Researcher: The target is a bacterial phosphotyrosine protein phosphatase: MKKLLFICSQNKLRSPTAEAIFSEYAGLEAESAGLNHDAEVPVSPELIQWADMIFVMEKVHRNKLSKKFQHFLKNKRVVCLNIPDEYDYMDDALIKLLKNKVLPILGTY

The starting nanobody, numbered sequentially, is: QVQLVETGGGLVQPGGSLRLSCTASGFTVNDRIMTWYRQAPGKQRELVAVIQKYSDRTNYTDSVRGRFTISRDNTKNMVYLQMNSLKPEDTAVYYCNVLFGDSWGQGTQVTVSS

Here is the predicted structure of the unmutated complex.
């Protein structure tokens, strides 16, 4: 079981969409969180430790994650997907973009 | 076989409320990510609400966030959509399904009009 953590700012649109998609794949567990203090589910050390791989949506998220959680990211793979904040929750275009960017990184699915 | 029966639709004034029900058979709703979709005349079906499997975690599109609430009753194998502060833009046929499911019920018509 590979454990995926998806991170954006607010945990309302992009990262929860990724969580829903990849929760439906056999062999995957997905969770999502946000980096802003008022996010729906804030990023925590427990979530970082739980994850096998961490995906952030933009470079600003990677930088903020590293700054705030440096000690917990040692030996963690963090991937930036470069997906802008232009999509509603479960937007079809966002779903296609997430699959196209994430699945090759995971290998065969 | 997956079967889904939606009920609870009707005609309501703007600002009103409705509660939709989804009776599922052929699977356990707690084992699947459950969704509500809606389809307005001439438009594509769009997802509006999600409830996660094995938890009560939910999410919504921005057009319904704060007004609609998806919930589940595992003892009855049912899913609900509480719709508050209804607007004419919410007029549609509403369907429940498993996420990415291909089996659709008849849906239930919601009409919001003065």
């Amino acid at each position: 079981m590979k454990k995926l953590l998806f991170i954006c700012s607010q945990n309302k649109l992009r990262s929860p969409t990724a969580e829903a998609i990849f929760s439906e794949y056999a062999g995957l567990e997905a969770e999502s969180a946000g980096l802003n203090h008022d996010a729906e589910v804030p990023v925590s050390p427990e979530l970082i430790q739980w994850a096998d791989m961490i995906f952030v949506m933009e470079k600003v998220h990677r930088n903020k994650l590293s700054k705030k959680f440096q000690h917990f990211l040692k030996n963690k793979r963090v991937v930036c997907l470069n997906i802008p904040d232009e999509y509603d929750y479960m937007d079809d275009a966002l779903i296609k973009l997430l699959k196209n960017k994430v699945l090759p990184i995971l290998g065969t699915y | 076989q997956v079967q889904l029966v939606e009920t609870g639709g009707g005609l309501v004034q703007p600002g009103g409320s409705l509660r939709l029900s989804c009776t599922a058979s052929g699977f356990t709703v707690n084992d699947r990510i459950m969704t509500w979709y809606r389809q307005a005349p001439g438009k594509q079906r769009e997802l509006v609400a999600v409830i996660q499997k094995y938890s009560d975690r939910t999410n919504y599109t921005d057009s319904v966030r704060g007004r609609f609430t998806i919930s589940r009753d595992n003892t009855k194998n049912m899913v609900y959509l509480q719709m508050n502060s209804l607007k004419p833009e919410d007029t549609a046929v509403y369907y429940c399904n498993v996420l990415f499911g291909d089996s659709w019920g008849q849906g239930t018509q919601v009409t919001v009009s003065s």

Modeller: Every structure and binding effect here is computed, not measured, however believable it seems.

Researcher: What does R32Y+N59R do to the nanobody?

Modeller: It is predicted to strengthen binding greatly and becomes the running best. In CDR2, N59 hydrogen-bonds to the target's K12 backbone and rests against Y89. R59 keeps the Y89 contact, adds target P16, hydrogen-bonds to N11 and S32, and forms a salt bridge with E19. In CDR1, R32 only grazes target E24, and Y32 has no lasting partner. The binder's D62 and R65 also gain contacts with target L13 and K12, respectively. R59 looks influential, but this design cannot separate the substitutions.

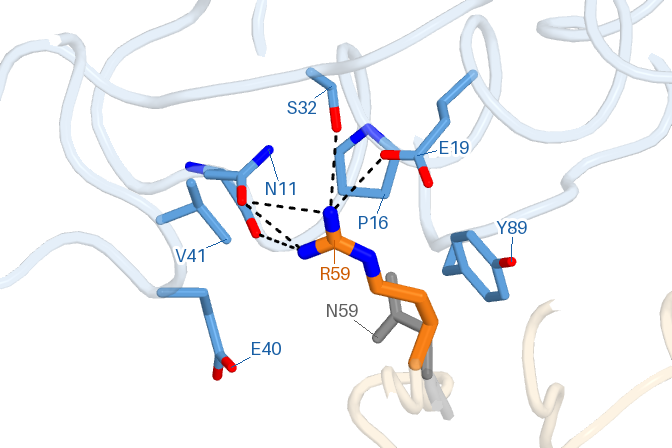
N59R is shown near target N11, E19, S32 and Y89, with the old side chain gray, the new one orange and target residues blue. Each close-up shows one of several predicted models, with close polar atoms joined by dashes; the text goes by what most predictions agree on, which may be fewer bonds.

Researcher: And L99M+F100L, in CDR3?

Modeller: Predicted binding is much weaker. L99 sits against target A20, and F100 against I21, E24 and M90. The replacements cannot be placed reliably. Both remain hydrophobic, so shape may matter here.

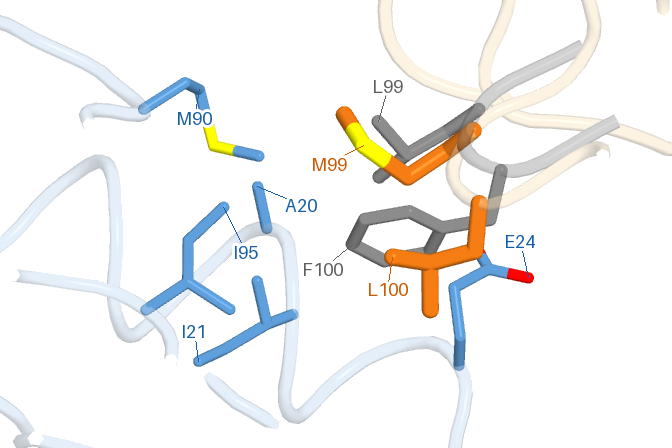
L99M+F100L is shown with target A20, I21, E24 and M90.

Researcher: How does V50I+F100R fare?

Modeller: It underperforms badly in silico. V50 touches target Y89, while F100 covers a partly nonpolar patch. A charge there or extra bulk at 50 could be costly, but no dependable structure emerges to show which.

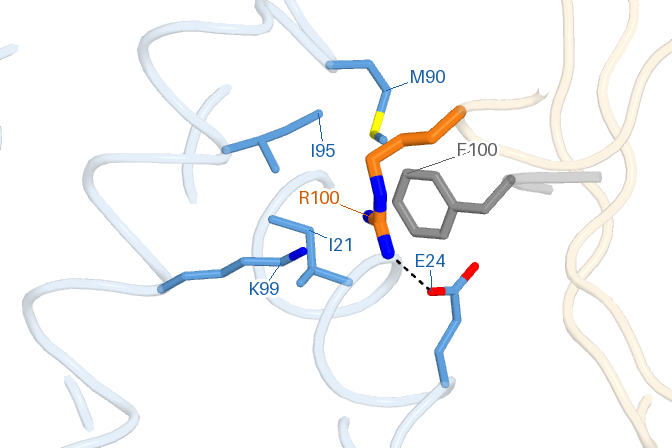
F100R appears beside target I21, E24 and M90.

Researcher: What about I33K+K53S?

Modeller: The pair is predicted to weaken binding sharply. I33 leans on target E24, and K53 forms a salt bridge with E24 and a hydrogen bond to the S23 backbone. The new contacts are uncertain, though serine cannot supply that charge, and lysine at 33 apparently does not compensate.

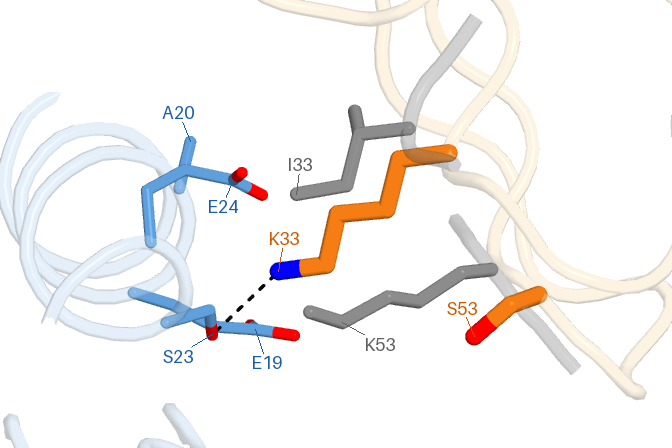
I33K+K53S is drawn with target A20, S23 and E24.

Researcher: What happens with the reversion R59N?

Modeller: Predicted binding is far weaker. Asparagine returns to the target's K12 backbone and Y89, giving up N11, P16, E19 and S32, and binder R65 loses its hydrogen bond to K12. Because the binder still carries Y32, this design isolates the value of arginine at 59.

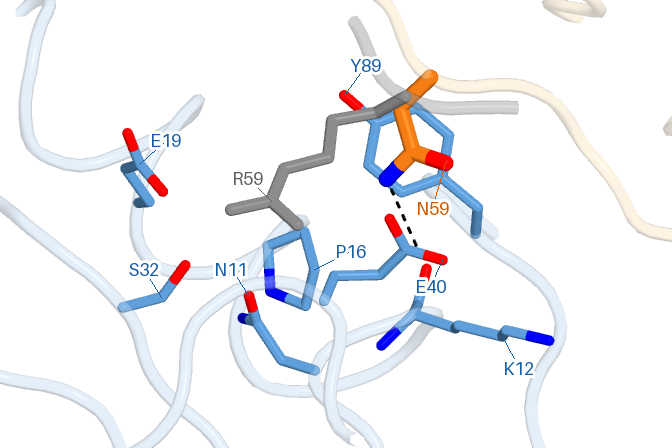
R59N is shown among target N11, K12, E19 and Y89.

Researcher: And R59I?

Modeller: In silico, it underperforms the running best by a wide margin, with no trustworthy placement. Isoleucine's side chain can neither pair with target E19 nor hydrogen-bond to N11 and S32, which probably explains the loss.

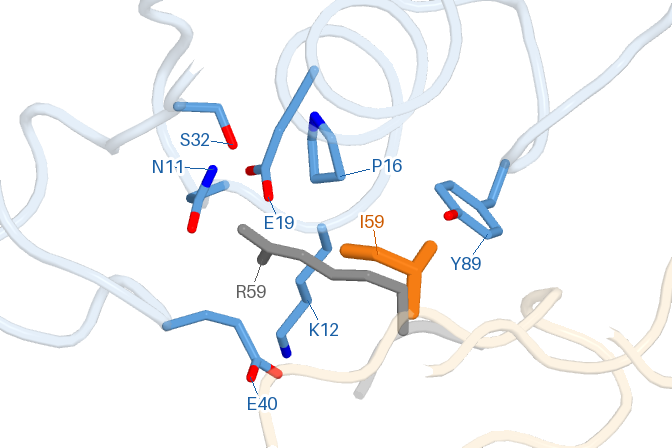
R59I is overlaid on the earlier design's pose near target N11, E19 and S32.

Researcher: What comes of R59A+L99T?

Modeller: Much weaker predicted binding, and an unresolved complex. Alanine lacks arginine's reach and charge, while threonine puts a smaller, more polar group where L99 meets target A20. Either could contribute.

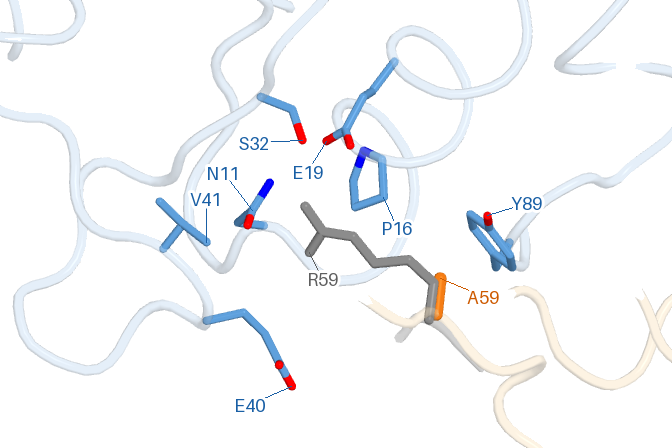
R59A is superimposed on the earlier design's pose beside target N11, E19 and Y89.

Researcher: How about Q52M, in CDR2?

Modeller: It outperforms the running best in silico and is carried forward. Glutamine's hydrogen bond to target E19 gives way to methionine lying against that residue. Binder I33 also gains contact with target A20, and binder D62 with target D88. A flexible nonpolar chain may fit better here because the binder's arginines already serve E19's charge.

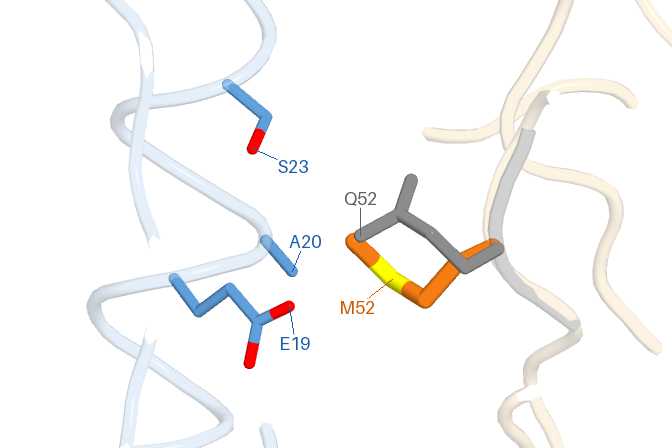
Q52M is shown with target E19, A20 and S23.

Researcher: What does I33Y+R59V give?

Modeller: It is predicted to weaken binding severely, and the binder's position is unclear. Valine cannot reproduce R59's polar network, which now includes a salt bridge to target E40. Tyrosine might also crowd the spot where I33 meets target A20 and E24.

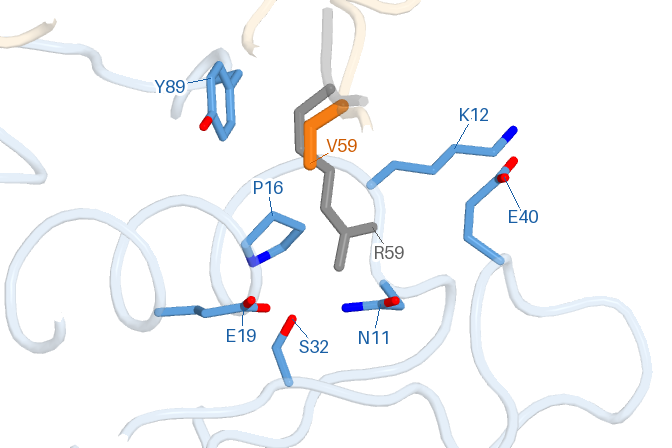
R59V appears with target N11, E19, E40 and Y89.

Researcher: And R59F+F100M?

Modeller: This design underperforms heavily in silico and yields no reliable contacts. Phenylalanine at 59 offers no charge to target E19 and E40, and methionine at 100 removes the ring lying against target E24 and M90. Their shares of the loss are unknown.

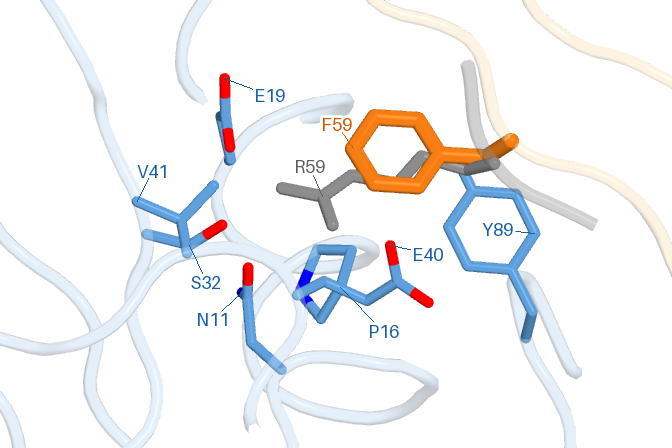
R59F is drawn near target P16, E19, E40 and Y89.

Researcher: Where does I33L+K53F land?

Modeller: Predicted binding is far weaker, with no settled arrangement. Leucine reshapes the side chain facing target A20 and E24, and phenylalanine cannot make K53's polar links to S23 and E24. Both designs replacing K53 suffer, suggesting that it matters, though both also alter I33.

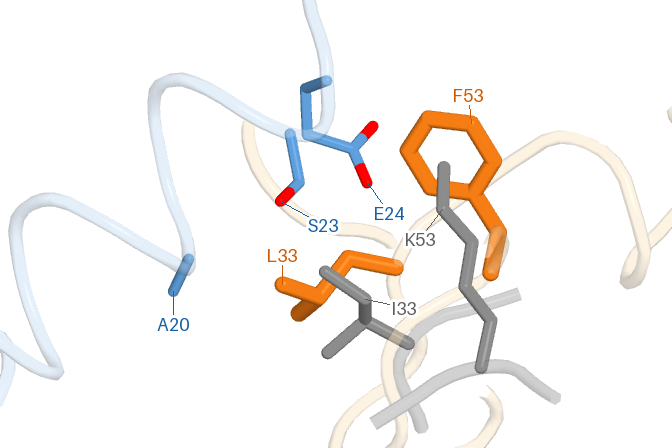
I33L+K53F is shown beside target A20, S23 and E24.

Researcher: What about V50L+R59Q?

Modeller: It underperforms in silico. L50 only brushes target A20 and Y89, whereas V50 sits firmly against Y89. Q59 hydrogen-bonds to target E19, Y89 and the P16 backbone, but forms no salt bridges. Other contacts shift, and binder K53 loses its salt bridge to target E24. Glutamine may partly stand in for arginine, though the paired substitution clouds that reading.

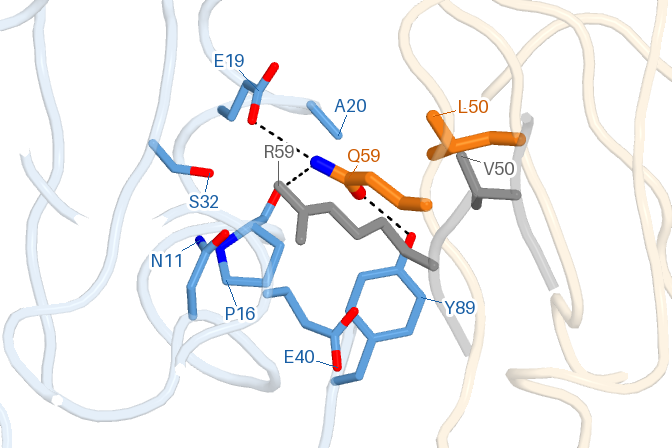
V50L+R59Q appears among target P16, E19, A20 and Y89.

Researcher: What is the effect of N30G, in CDR1?

Modeller: Predicted binding is essentially unchanged, so the running best keeps N30. Neither residue holds a stable contact with the target, and a new contact between binder M52 and target A20 brings no evident benefit.

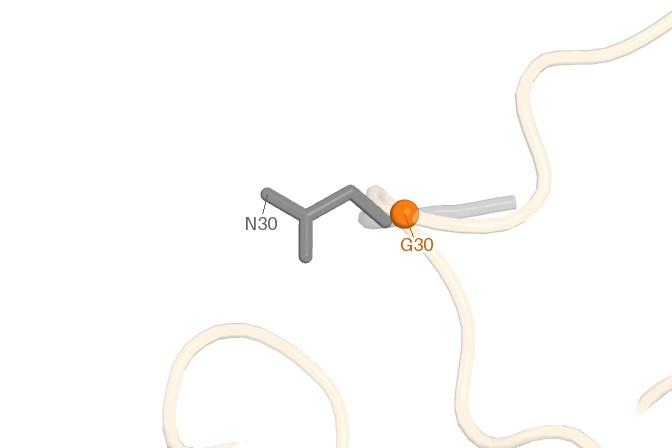
N30G is shown with no target residue close enough to draw.

Researcher: And F100Y?

Modeller: It is predicted to weaken binding. The ring stays against target E24 but loses M90. The added hydroxyl may be poorly suited to this partly hydrophobic patch.

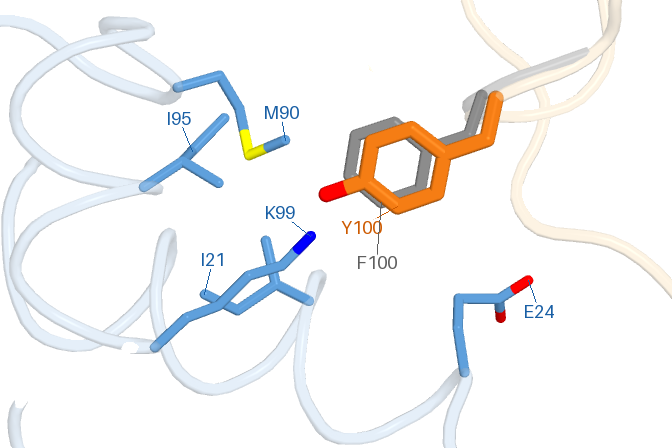
F100Y is drawn beside target I21, E24 and M90.

Researcher: How does R57Y, in CDR2, compare?

Modeller: Predicted binding is much weaker. R57 forms salt bridges with target E19 and E31, whereas tyrosine rests on target V41. Binder R59 also loses its bridge to target E40. Removing a positive charge from this acidic area and disturbing R59 could both contribute.

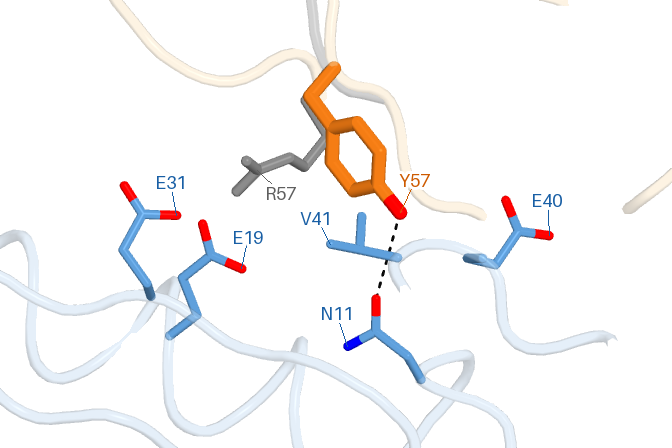
R57Y is shown near target E19, E31, E40 and V41.

Researcher: What about R57I+L99N?

Modeller: It greatly underperforms in silico, leaving no credible docked structure. Isoleucine removes R57's charge, and asparagine puts a polar amide where L99 touches target A20 and M90. Neither can be blamed alone.

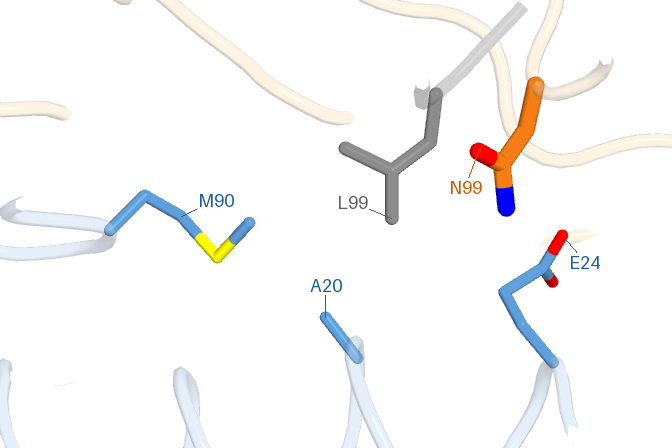
L99N is laid onto the earlier design's pose by target A20, E24 and M90.

Researcher: And T58G, in CDR2?

Modeller: Predicted binding is stronger, making this the running best. Threonine and glycine both merely skim target E40. Binder M52 gains target A20, yet binder R57 loses its salt bridges to E19 and E31, so the contacts do not explain the gain. Glycine might let the loop settle differently.

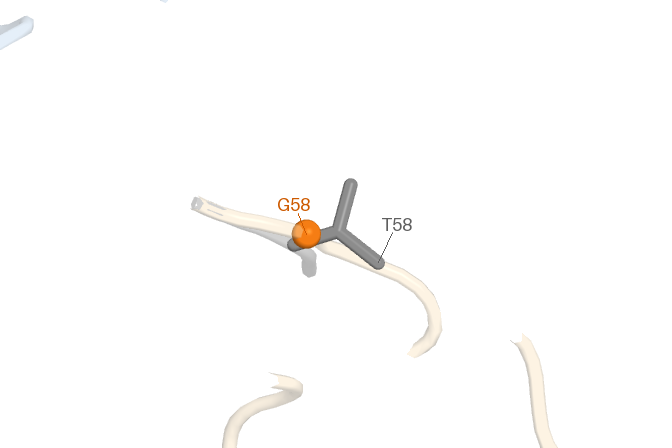
T58G is shown without target residues, as none is near enough.

Researcher: Which design is best overall?

Modeller: The one carrying R32Y+Q52M+T58G+N59R, with far stronger predicted binding than the start: QVQLVETGGGLVQPGGSLRLSCTASGFTVNDYIMTWYRQAPGKQRELVAVIMKYSDRGRYTDSVRGRFTISRDNTKNMVYLQMNSLKPEDTAVYYCNVLFGDSWGQGTQVTVSS

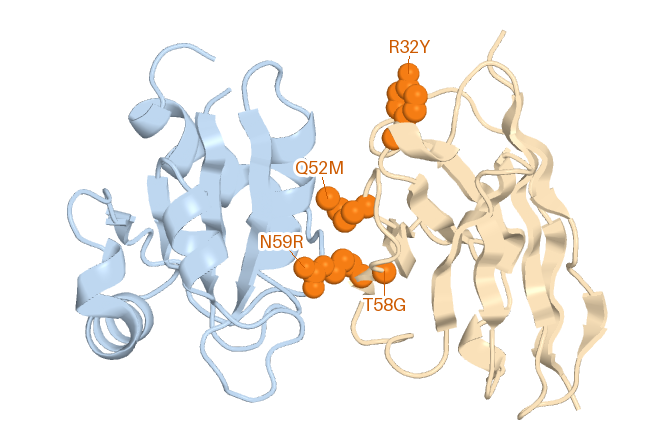
The final complex shows the target in pale blue and the binder in pale orange, with side chains differing from the start as orange spheres.

Researcher: What does this target want from a binder?

Modeller: The predictions most clearly favor arginine at binder position 59, long enough to lie along target P16 and Y89 while bonding to N11, S32, E19 and E40. Nearby, they favor methionine at 52 and glycine at 58. Arginine is preferred to tyrosine at 57, although its salt bridges appear dispensable: in the final design it rests against target V41. At 100, phenylalanine is preferred to tyrosine against target I21, E24 and M90.

With evidence only from paired substitutions, the predictions also favor keeping the binder's positive K53 by target E24, and its nonpolar I33, V50 and L99. They argue against shorter or neutral residues at 59, and against adding polarity to the hydrophobic CDR3 contacts.